Student: The target is a DUF2017 family protein from Verrucomicrobiota.

Target sequence: MKRVEVRLSITAVAPLLDLIKSVADELHTTLAVPLALSDADTELASVWKEDLLESQRNDCDRLFSLFDQEFFTEGVVAFDRDNAECVLRACAALRLRFRATHLVNIPDDTLEALEASSSMTGLSEAEQKAFSCFLFLDELQKIILKYLDPMAVEEDE

Starting minibinder: KKYKVRLYLPVSKAKGILLYEPLEKIVESDEELKKVKKEYRRKVREAFKKYENNPYINWYLKVEELD

Backbone model:
């Protein structure tokens, strides 16, 4: 089983976790991407929504399991094939929720430019913290896709 | 054995407009299940490559065993 350990800056990351958790709590009752099904199948839509919410919760739980005592003492988080896909999905859902809430007043072109330059120019203090979370979640996704690539075809499955 | 395989893959390039690509297939063997899962996982990977870390890519691949 392939395992990737990453050493993160505790001082850079630990202050972000309370806001990330707050946003993750919202995903217990709100889909990151609204489910748009035909009105004629309301009962099926309700079942699908509950299934997706459970998946979002499970994925977020796996993300937060990375920040255990080894992270808080050594800054180390570990990815493997068991957690990588869940963490990747959690980051995707959280980034969407951040964009829709804490970063909603930033025009899309502005957000893309700031992301490309890693700049905080023009952001309020609250927006700077949210944008830092947004960038951190993107970095986790990049690490997972680069070193584990969990969406690759598995020949031994 | 019968399985229902679902891929919920909302992909949006235009922010504020959400695109849905719900796919569903019923398969009747473990071999067909493996093949469809591979196909759906490739679609997710292709979306990530096409949109280069687009923050509006989300997905869920679910398998339900049918009685």
């Amino acid at each position: 089983m392939k395992r990737v350990e990453v050493r993160l800056s505790i001082t850079a990351v630990a202050p972000l976790l309370d806001l990330i958790k707050s946003v993750a709590d919202e995903l217990h009752t709100t889909l990151a991407v609204p489910l748009a099904l035909s009105d004629a199948d309301t009962e099926l839509a309700s079942v699908w929504k509950e299934d997706l919410l459970e998946s979002q919760r499970n994925d977020c739980d796996r993300l937060f399991s990375l920040f255990d005592q080894e992270f808080f003492t050594e800054g180390v988080v570990a990815f493997d094939r068991d957690n990588a896909e869940c963490v990747l999905r959690a980051c995707a859902a959280l980034r969407l929720r951040f964009r829709a809430t804490h970063l909603v007043n930033i025009p899309d072109d502005t957000l893309e430019a700031l992301e490309a330059s890693s700049s905080m120019t023009g952001l309020s203090e609250a927006e700077q913290k949210a944008f830092s979370c947004f960038l951190f979640l993107d970095e986790l996704q990049k690490i997972i896709l680069k070193y584990l690539d969990p969406m690759a075809v598995e020949e031994d499955e | 054995k019968k399985y229902k395989v679902r891929l919920y893959l909302p992909v949006s390039k235009a922010k504020g407009i959400l695109l849905y690509e719900p796919l569903e297939k019923i398969v009747e063997s473990d071999e067909e299940l493996k093949k469809v899962k591979k196909e759906y996982r490739r679609k997710v990977r292709e979306a990530f490559k096409k949109y280069e870390n687009n923050p509006y890519i989300n997905w869920y691949l679910k398998v339900e065993e049918l009685d």

All structures and binding effects here are computed rather than measured.

What does P22K do, on the binder's second strand?

Tutor: Predicted binding is essentially unchanged. Pro22 has no consistent partner, while lysine lies against target Trp48. That added contact brings no clear benefit, so the starting design remains the parent sequence.

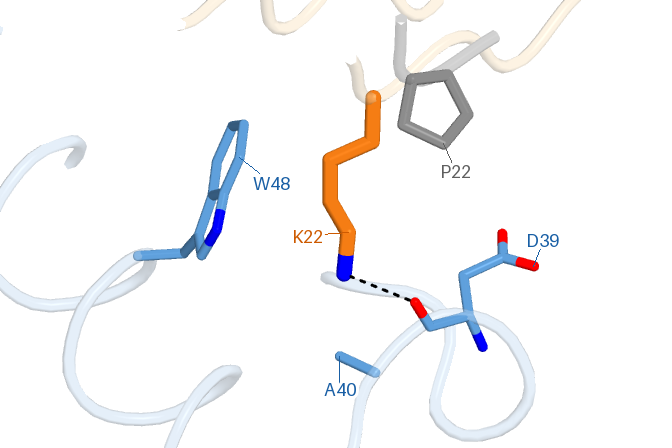
P22K near target Asp39, Ala40 and Trp48, with the old side chain gray, the new one orange and target residues blue. Throughout, dashed lines are the polar contacts of just the one model drawn; the description keeps to bonds found in a majority of the models.

Student: What about R41F/V44Y, in the binder's helix?

Tutor: It is a large predicted loss, with no reliable bound pose. Binder Arg41 normally forms a salt bridge with target Glu85 and hydrogen-bonds to the Pro150 backbone, while Val44 touches target Met151. Phenylalanine can supply neither polar interaction, and tyrosine may crowd the site, but their effects cannot be separated.

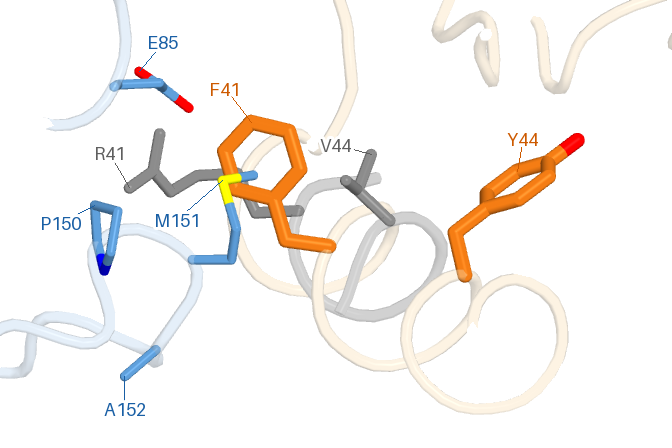
R41F/V44Y laid onto the parent's pose, near target Glu85, Pro150 and Met151.

Student: And N58L, on the third strand?

Tutor: That is a predicted gain, and it becomes the parent sequence. Asparagine only grazes the target, whereas leucine settles against its Arg89, Ala92 and Ala93. The two small alanines plausibly leave a nonpolar hollow that leucine fills.

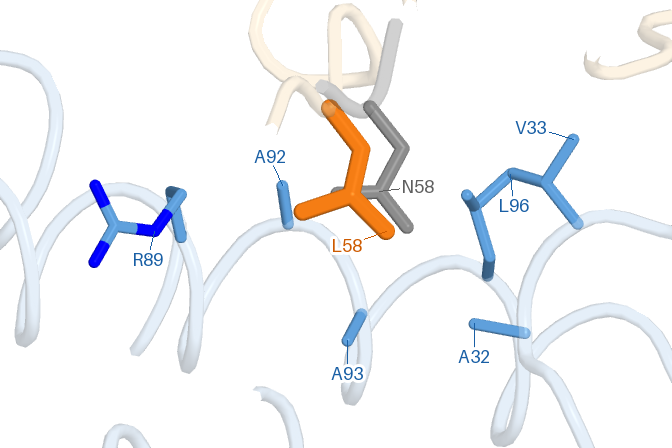
N58L beside target Arg89, Ala92 and Ala93.

Student: How does P22L/P55Y fare?

Tutor: It is computed to be neutral and is not kept. Leu22 adds target Leu37 to the Trp48 contact that proline makes in this parent. In a binder loop, Tyr55 gives up proline's contacts with target Arg95 and Gln141. The two effects may cancel, or both may be minor.

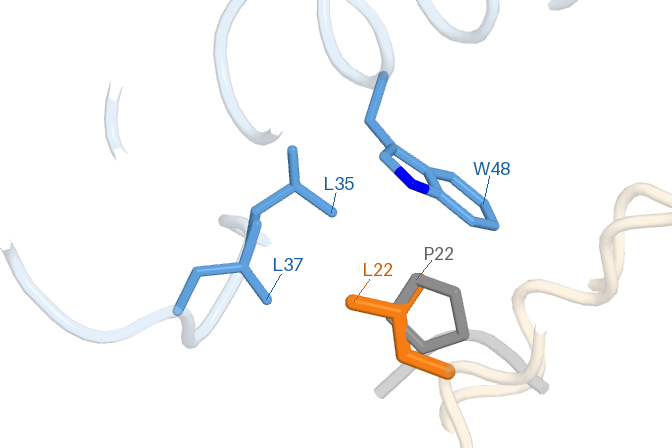
P22L near target Leu35, Leu37 and Trp48.

Student: What happens with R6I/P22N/N53Q?

Tutor: This is a much poorer predicted binder, with no dependable pose. In the parent, first-strand Arg6 rests on target Trp48 and pairs with Asp51, Pro22 also touches Trp48, and loop residue Asn53 meets target Leu145. Losing arginine's charge is one possible cause among three simultaneous changes.

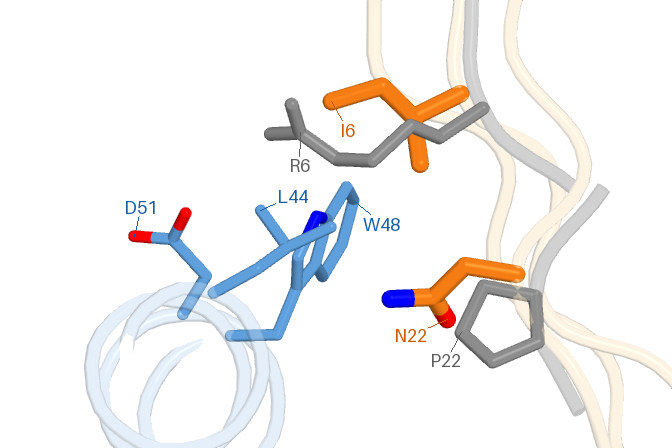
P22N and R6I near target Leu44, Trp48 and Asp51.

Student: What about L7F/P10S/A14D, on the first strand and the following loop?

Tutor: Together they give a large predicted gain and form the new parent sequence. Ala14 has no steady contact, but aspartate forms a salt bridge with target Arg99, despite lying near the acidic Asp108 and Glu112. Phe7 only brushes target Trp48, and Ser10 loosens proline's contact with target Val33. The charge pair is an attractive explanation, though no swap is tested alone.

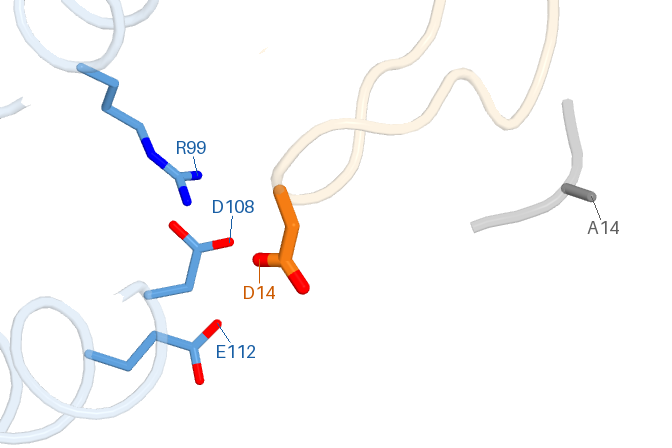
A14D near target Arg99, Asp108 and Glu112, with the old binder laid onto the new pose.

Student: And D14H/W59Q?

Tutor: The pair is computed to be strongly unfavorable, and no credible pose emerges. It removes the charge that pairs with target Arg99, along with third-strand Trp59, which contacts target Glu85, Leu88, Arg89 and Met151. Glutamine probably cannot cover that broad surface, although either swap could contribute.

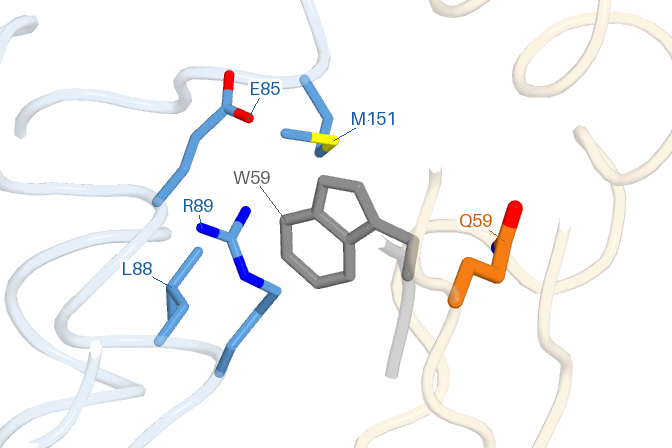
W59Q laid onto the parent's pose, near target Glu85, Leu88, Arg89 and Met151.

Student: What does L58Q do?

Tutor: It is expected to hurt badly. Glutamine hydrogen-bonds to the backbone of target Arg89 but loses leucine's packing against Arg89, Ala92 and Ala93. This single swap suggests that nonpolar fit matters more here than an extra hydrogen bond.

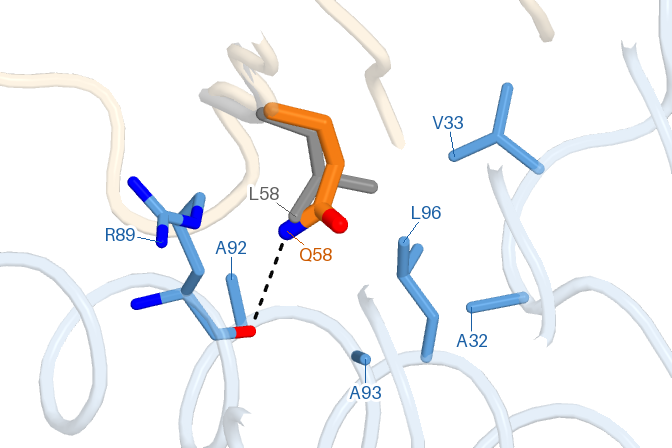
L58Q beside target Arg89, Ala92 and Ala93.

Student: How about L23Y, on the second strand?

Tutor: The prediction hardly moves, so the parent stays. Both side chains merely skim target Trp48, which seems to leave the ring little to add.

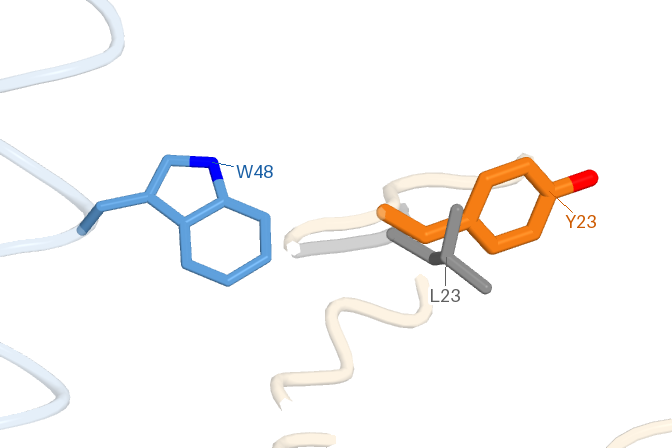
L23Y near target Trp48.

Student: And W59G?

Tutor: That brings a large predicted loss. Glycine keeps only a faint touch on target Arg89, giving up tryptophan's hydrogen bond to Glu85 and its packing across Glu85, Leu88 and Met151. Binder Asp14 and Tyr20 also lose polar contacts, so the ring may steady the wider interface.

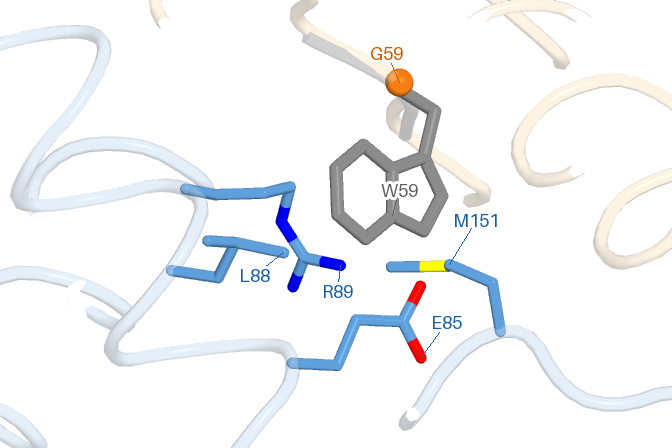
W59G near target Glu85, Leu88, Arg89 and Met151.

Student: What comes of K15S/P22F/R41K?

Tutor: Predicted binding stays level, and the swaps are dropped. Loop position 15 barely reaches target Asp108 either way. Phe22 keeps target Trp48 and trades Leu37 for Leu35. Lys41 loses arginine's contacts with target Pro150 and Met151 but preserves the Glu85 salt bridge, hinting that positive charge is what counts there.

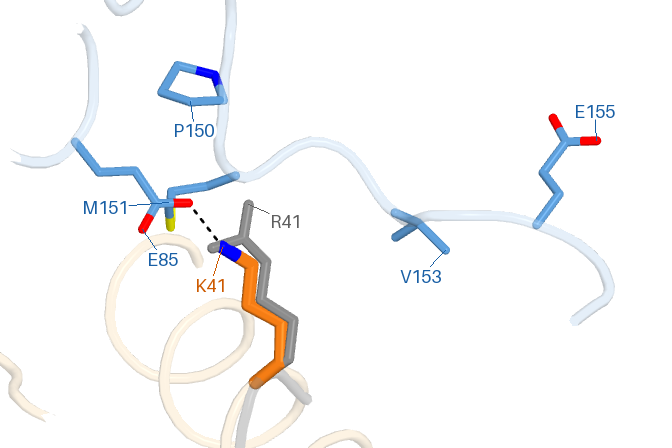
R41K near target Glu85, Pro150 and Met151.

Student: What about R6Q/Y20N/L58N?

Tutor: It is a far poorer predicted binder, without a trustworthy pose. The swaps remove Arg6's charge beside target Asp51, the second-strand Tyr20 ring against target Ala36, and Leu58 beside target Ala92 and Ala93. Undoing the earlier leucine gain probably contributes, but the blame cannot be divided.

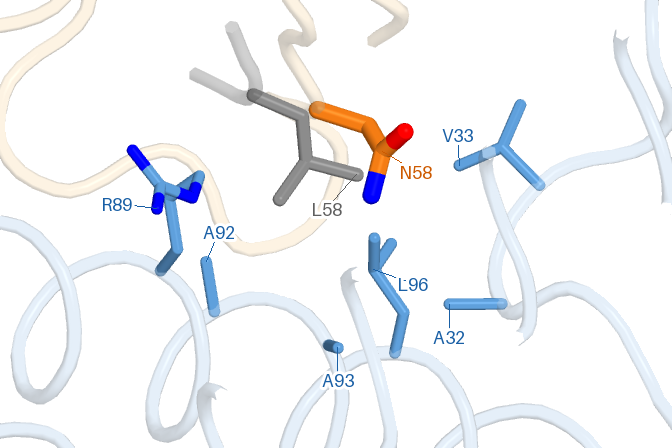
L58N near target Arg89, Ala92 and Ala93.

Student: How does W59Y fare?

Tutor: It is computed to be about even, and the parent keeps tryptophan. Tyrosine retains the hydrogen bond to target Glu85 and the packing on Arg89 and Met151, while binder Phe48 picks up the contact with target Leu88. Given the glycine result, an aromatic ring with a hydrogen-bond donor appears to suit this site.

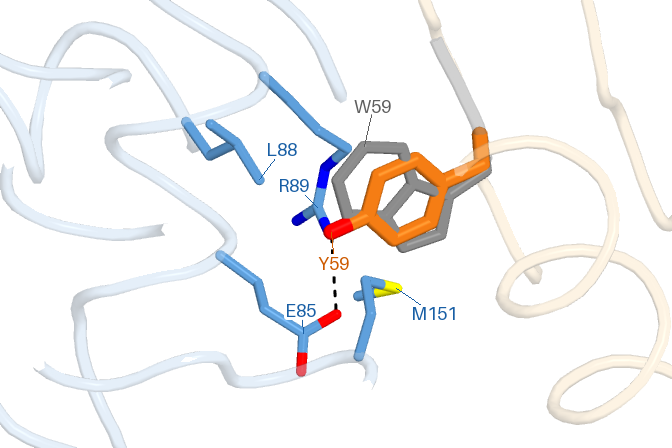
W59Y near target Glu85, Leu88, Arg89 and Met151.

Student: And Y8L/K15R?

Tutor: This is a better predicted binder and becomes the parent sequence. First-strand Leu8 keeps tyrosine's contact with target Leu52 but lets go of Trp48, which binder Glu24 now hydrogen-bonds. Where lysine scarcely reached, Arg15 forms a salt bridge with target Asp108, hydrogen-bonds to the Val104 backbone and lies along Arg99 despite their like charges. These contacts may outweigh the loss of binder Asp14's bridge to Arg99, though Leu8 could share the credit.

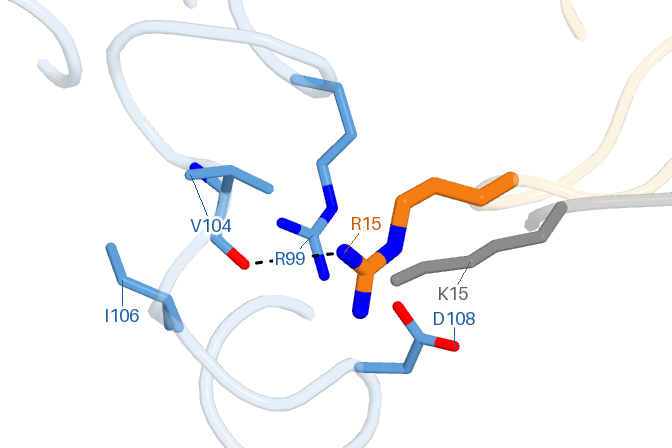
K15R near target Arg99, Val104, Ile106 and Asp108.

Student: What does E24Q do, on the second strand?

Tutor: It makes no appreciable predicted difference and is not adopted. Glutamine rests against target Trp48 instead of hydrogen-bonding to it, so that bond looks dispensable.

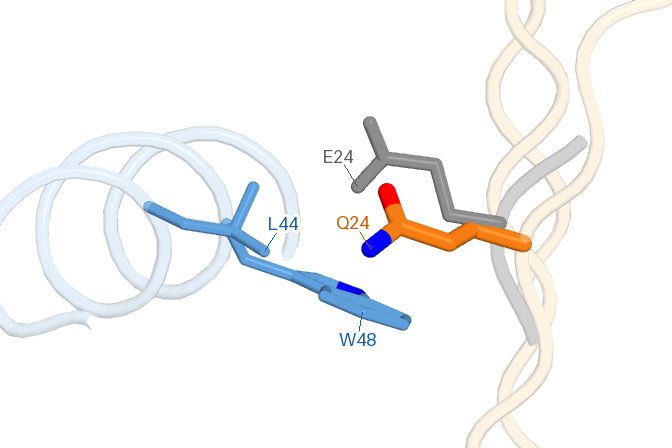
E24Q near target Leu44 and Trp48.

Student: And R45Q, in the helix?

Tutor: The predicted effect is neutral, leaving the parent in place. Arginine's packing on target Met151 gives way to hydrogen bonds with the backbone of Met151 and Ala152, apparently an even trade.

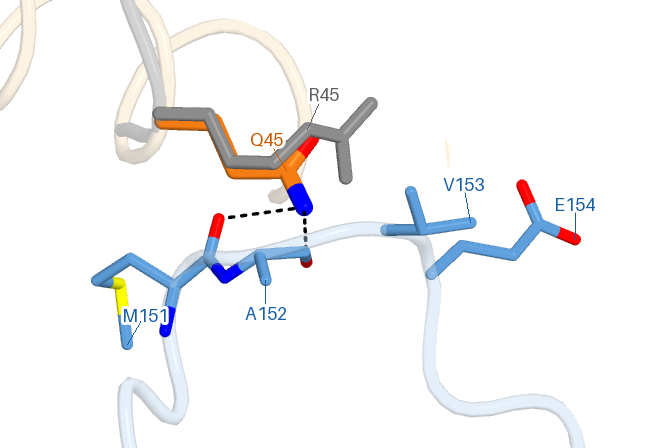
R45Q near target Met151, Ala152 and Val153.

Student: What happens with R15K/Y20P?

Tutor: The result is a large predicted loss. Neither new residue holds a steady contact. Position 15 loses target Arg99, Val104 and Asp108, while position 20 loses its packing on target Val33 and Ala36 and its hydrogen bond to the Ala36 backbone. Earlier parents tolerate Lys15, so I suspect proline distorting the strand, but this trial does not isolate it.

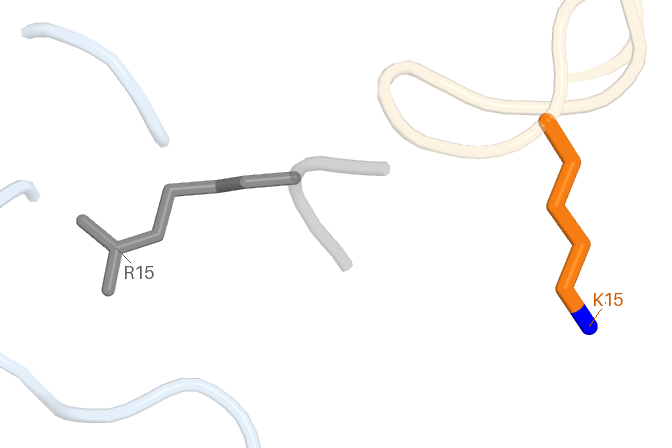
R15K with the old binder laid onto the new pose, and no target residue close enough to draw.

Student: How about R6S/V44I/Y60L?

Tutor: The combination is expected to hurt. Ser6 still touches target Trp48 but loses the Asp51 salt bridge, although binder Lys62 gains one. On the third strand, Leu60 keeps target Leu52 and adds Trp48, giving up tyrosine's reach to Ser55 and Arg89. Ile44 sits more firmly on target Met151. Shortening positions 6 and 60 may cost more than isoleucine adds.

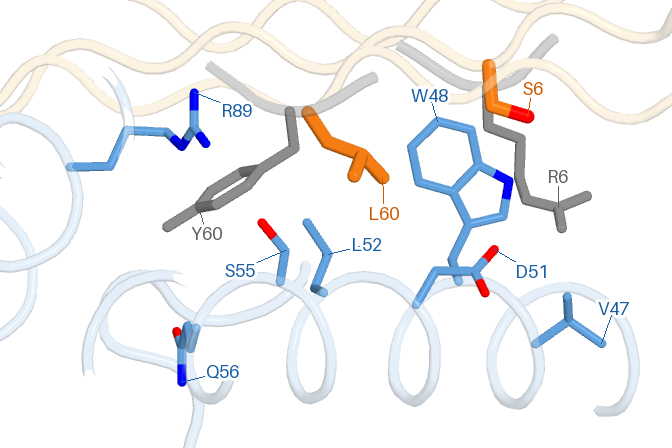
Y60L and R6S near target Trp48, Asp51, Leu52, Ser55 and Arg89.

Student: And P22F/E24P/R45E?

Tutor: That is computed to be unfavorable. Phe22 adds target Leu44 to Leu37 and Trp48, Pro24 loses the hydrogen bond to Trp48, and Glu45 shifts from target Met151 to Val153. The contacts offer no clear cause. Proline may disturb the strand, or glutamate may be repelled by the target's acidic tail.

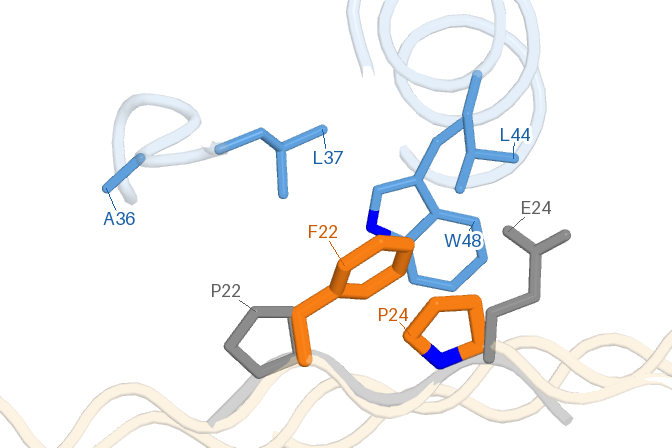
P22F and E24P near target Leu37, Leu44 and Trp48.

Student: Which design comes out best overall?

Tutor: The one carrying N58L, L7F/P10S/A14D and Y8L/K15R. It is a far better predicted binder than the start, with a confidently modelled interface.

Final sequence: KKYKVRFLLSVSKDRGILLYEPLEKIVESDEELKKVKKEYRRKVREAFKKYENNPYILWYLKVEELD

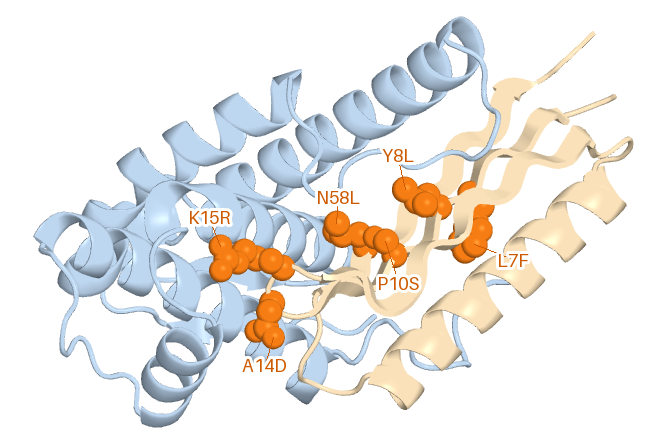
The final complex, with the target pale blue, the binder pale orange and side chains that differ from the start as orange spheres.

Student: So what does this target want from a binder?

Tutor: Most clearly, the predictions favor nonpolar leucine at binder position 58, against target Ala92 and Ala93, and tryptophan or tyrosine at 59, spanning target Glu85, Arg89 and Met151. Single swaps support both choices.

With less certainty, since the evidence comes from combined swaps, they favor a positive residue at 41 for target Glu85, arginine at 6 for target Asp51, and Asp14 with Arg15 beside target Arg99 and Asp108. They also favor keeping Tyr20 against the target loop around Ala36, and Tyr60 across target Leu52, Ser55 and Arg89.

Binder positions 22, 23, 24 and 45 tolerate some substitutions, but new contacts there bring no predicted gain. The changes to avoid are a polar amide at 58, loss of the ring at 59 and, more tentatively, proline at 20 or 24 or removal of the positive charges at 6 and 41.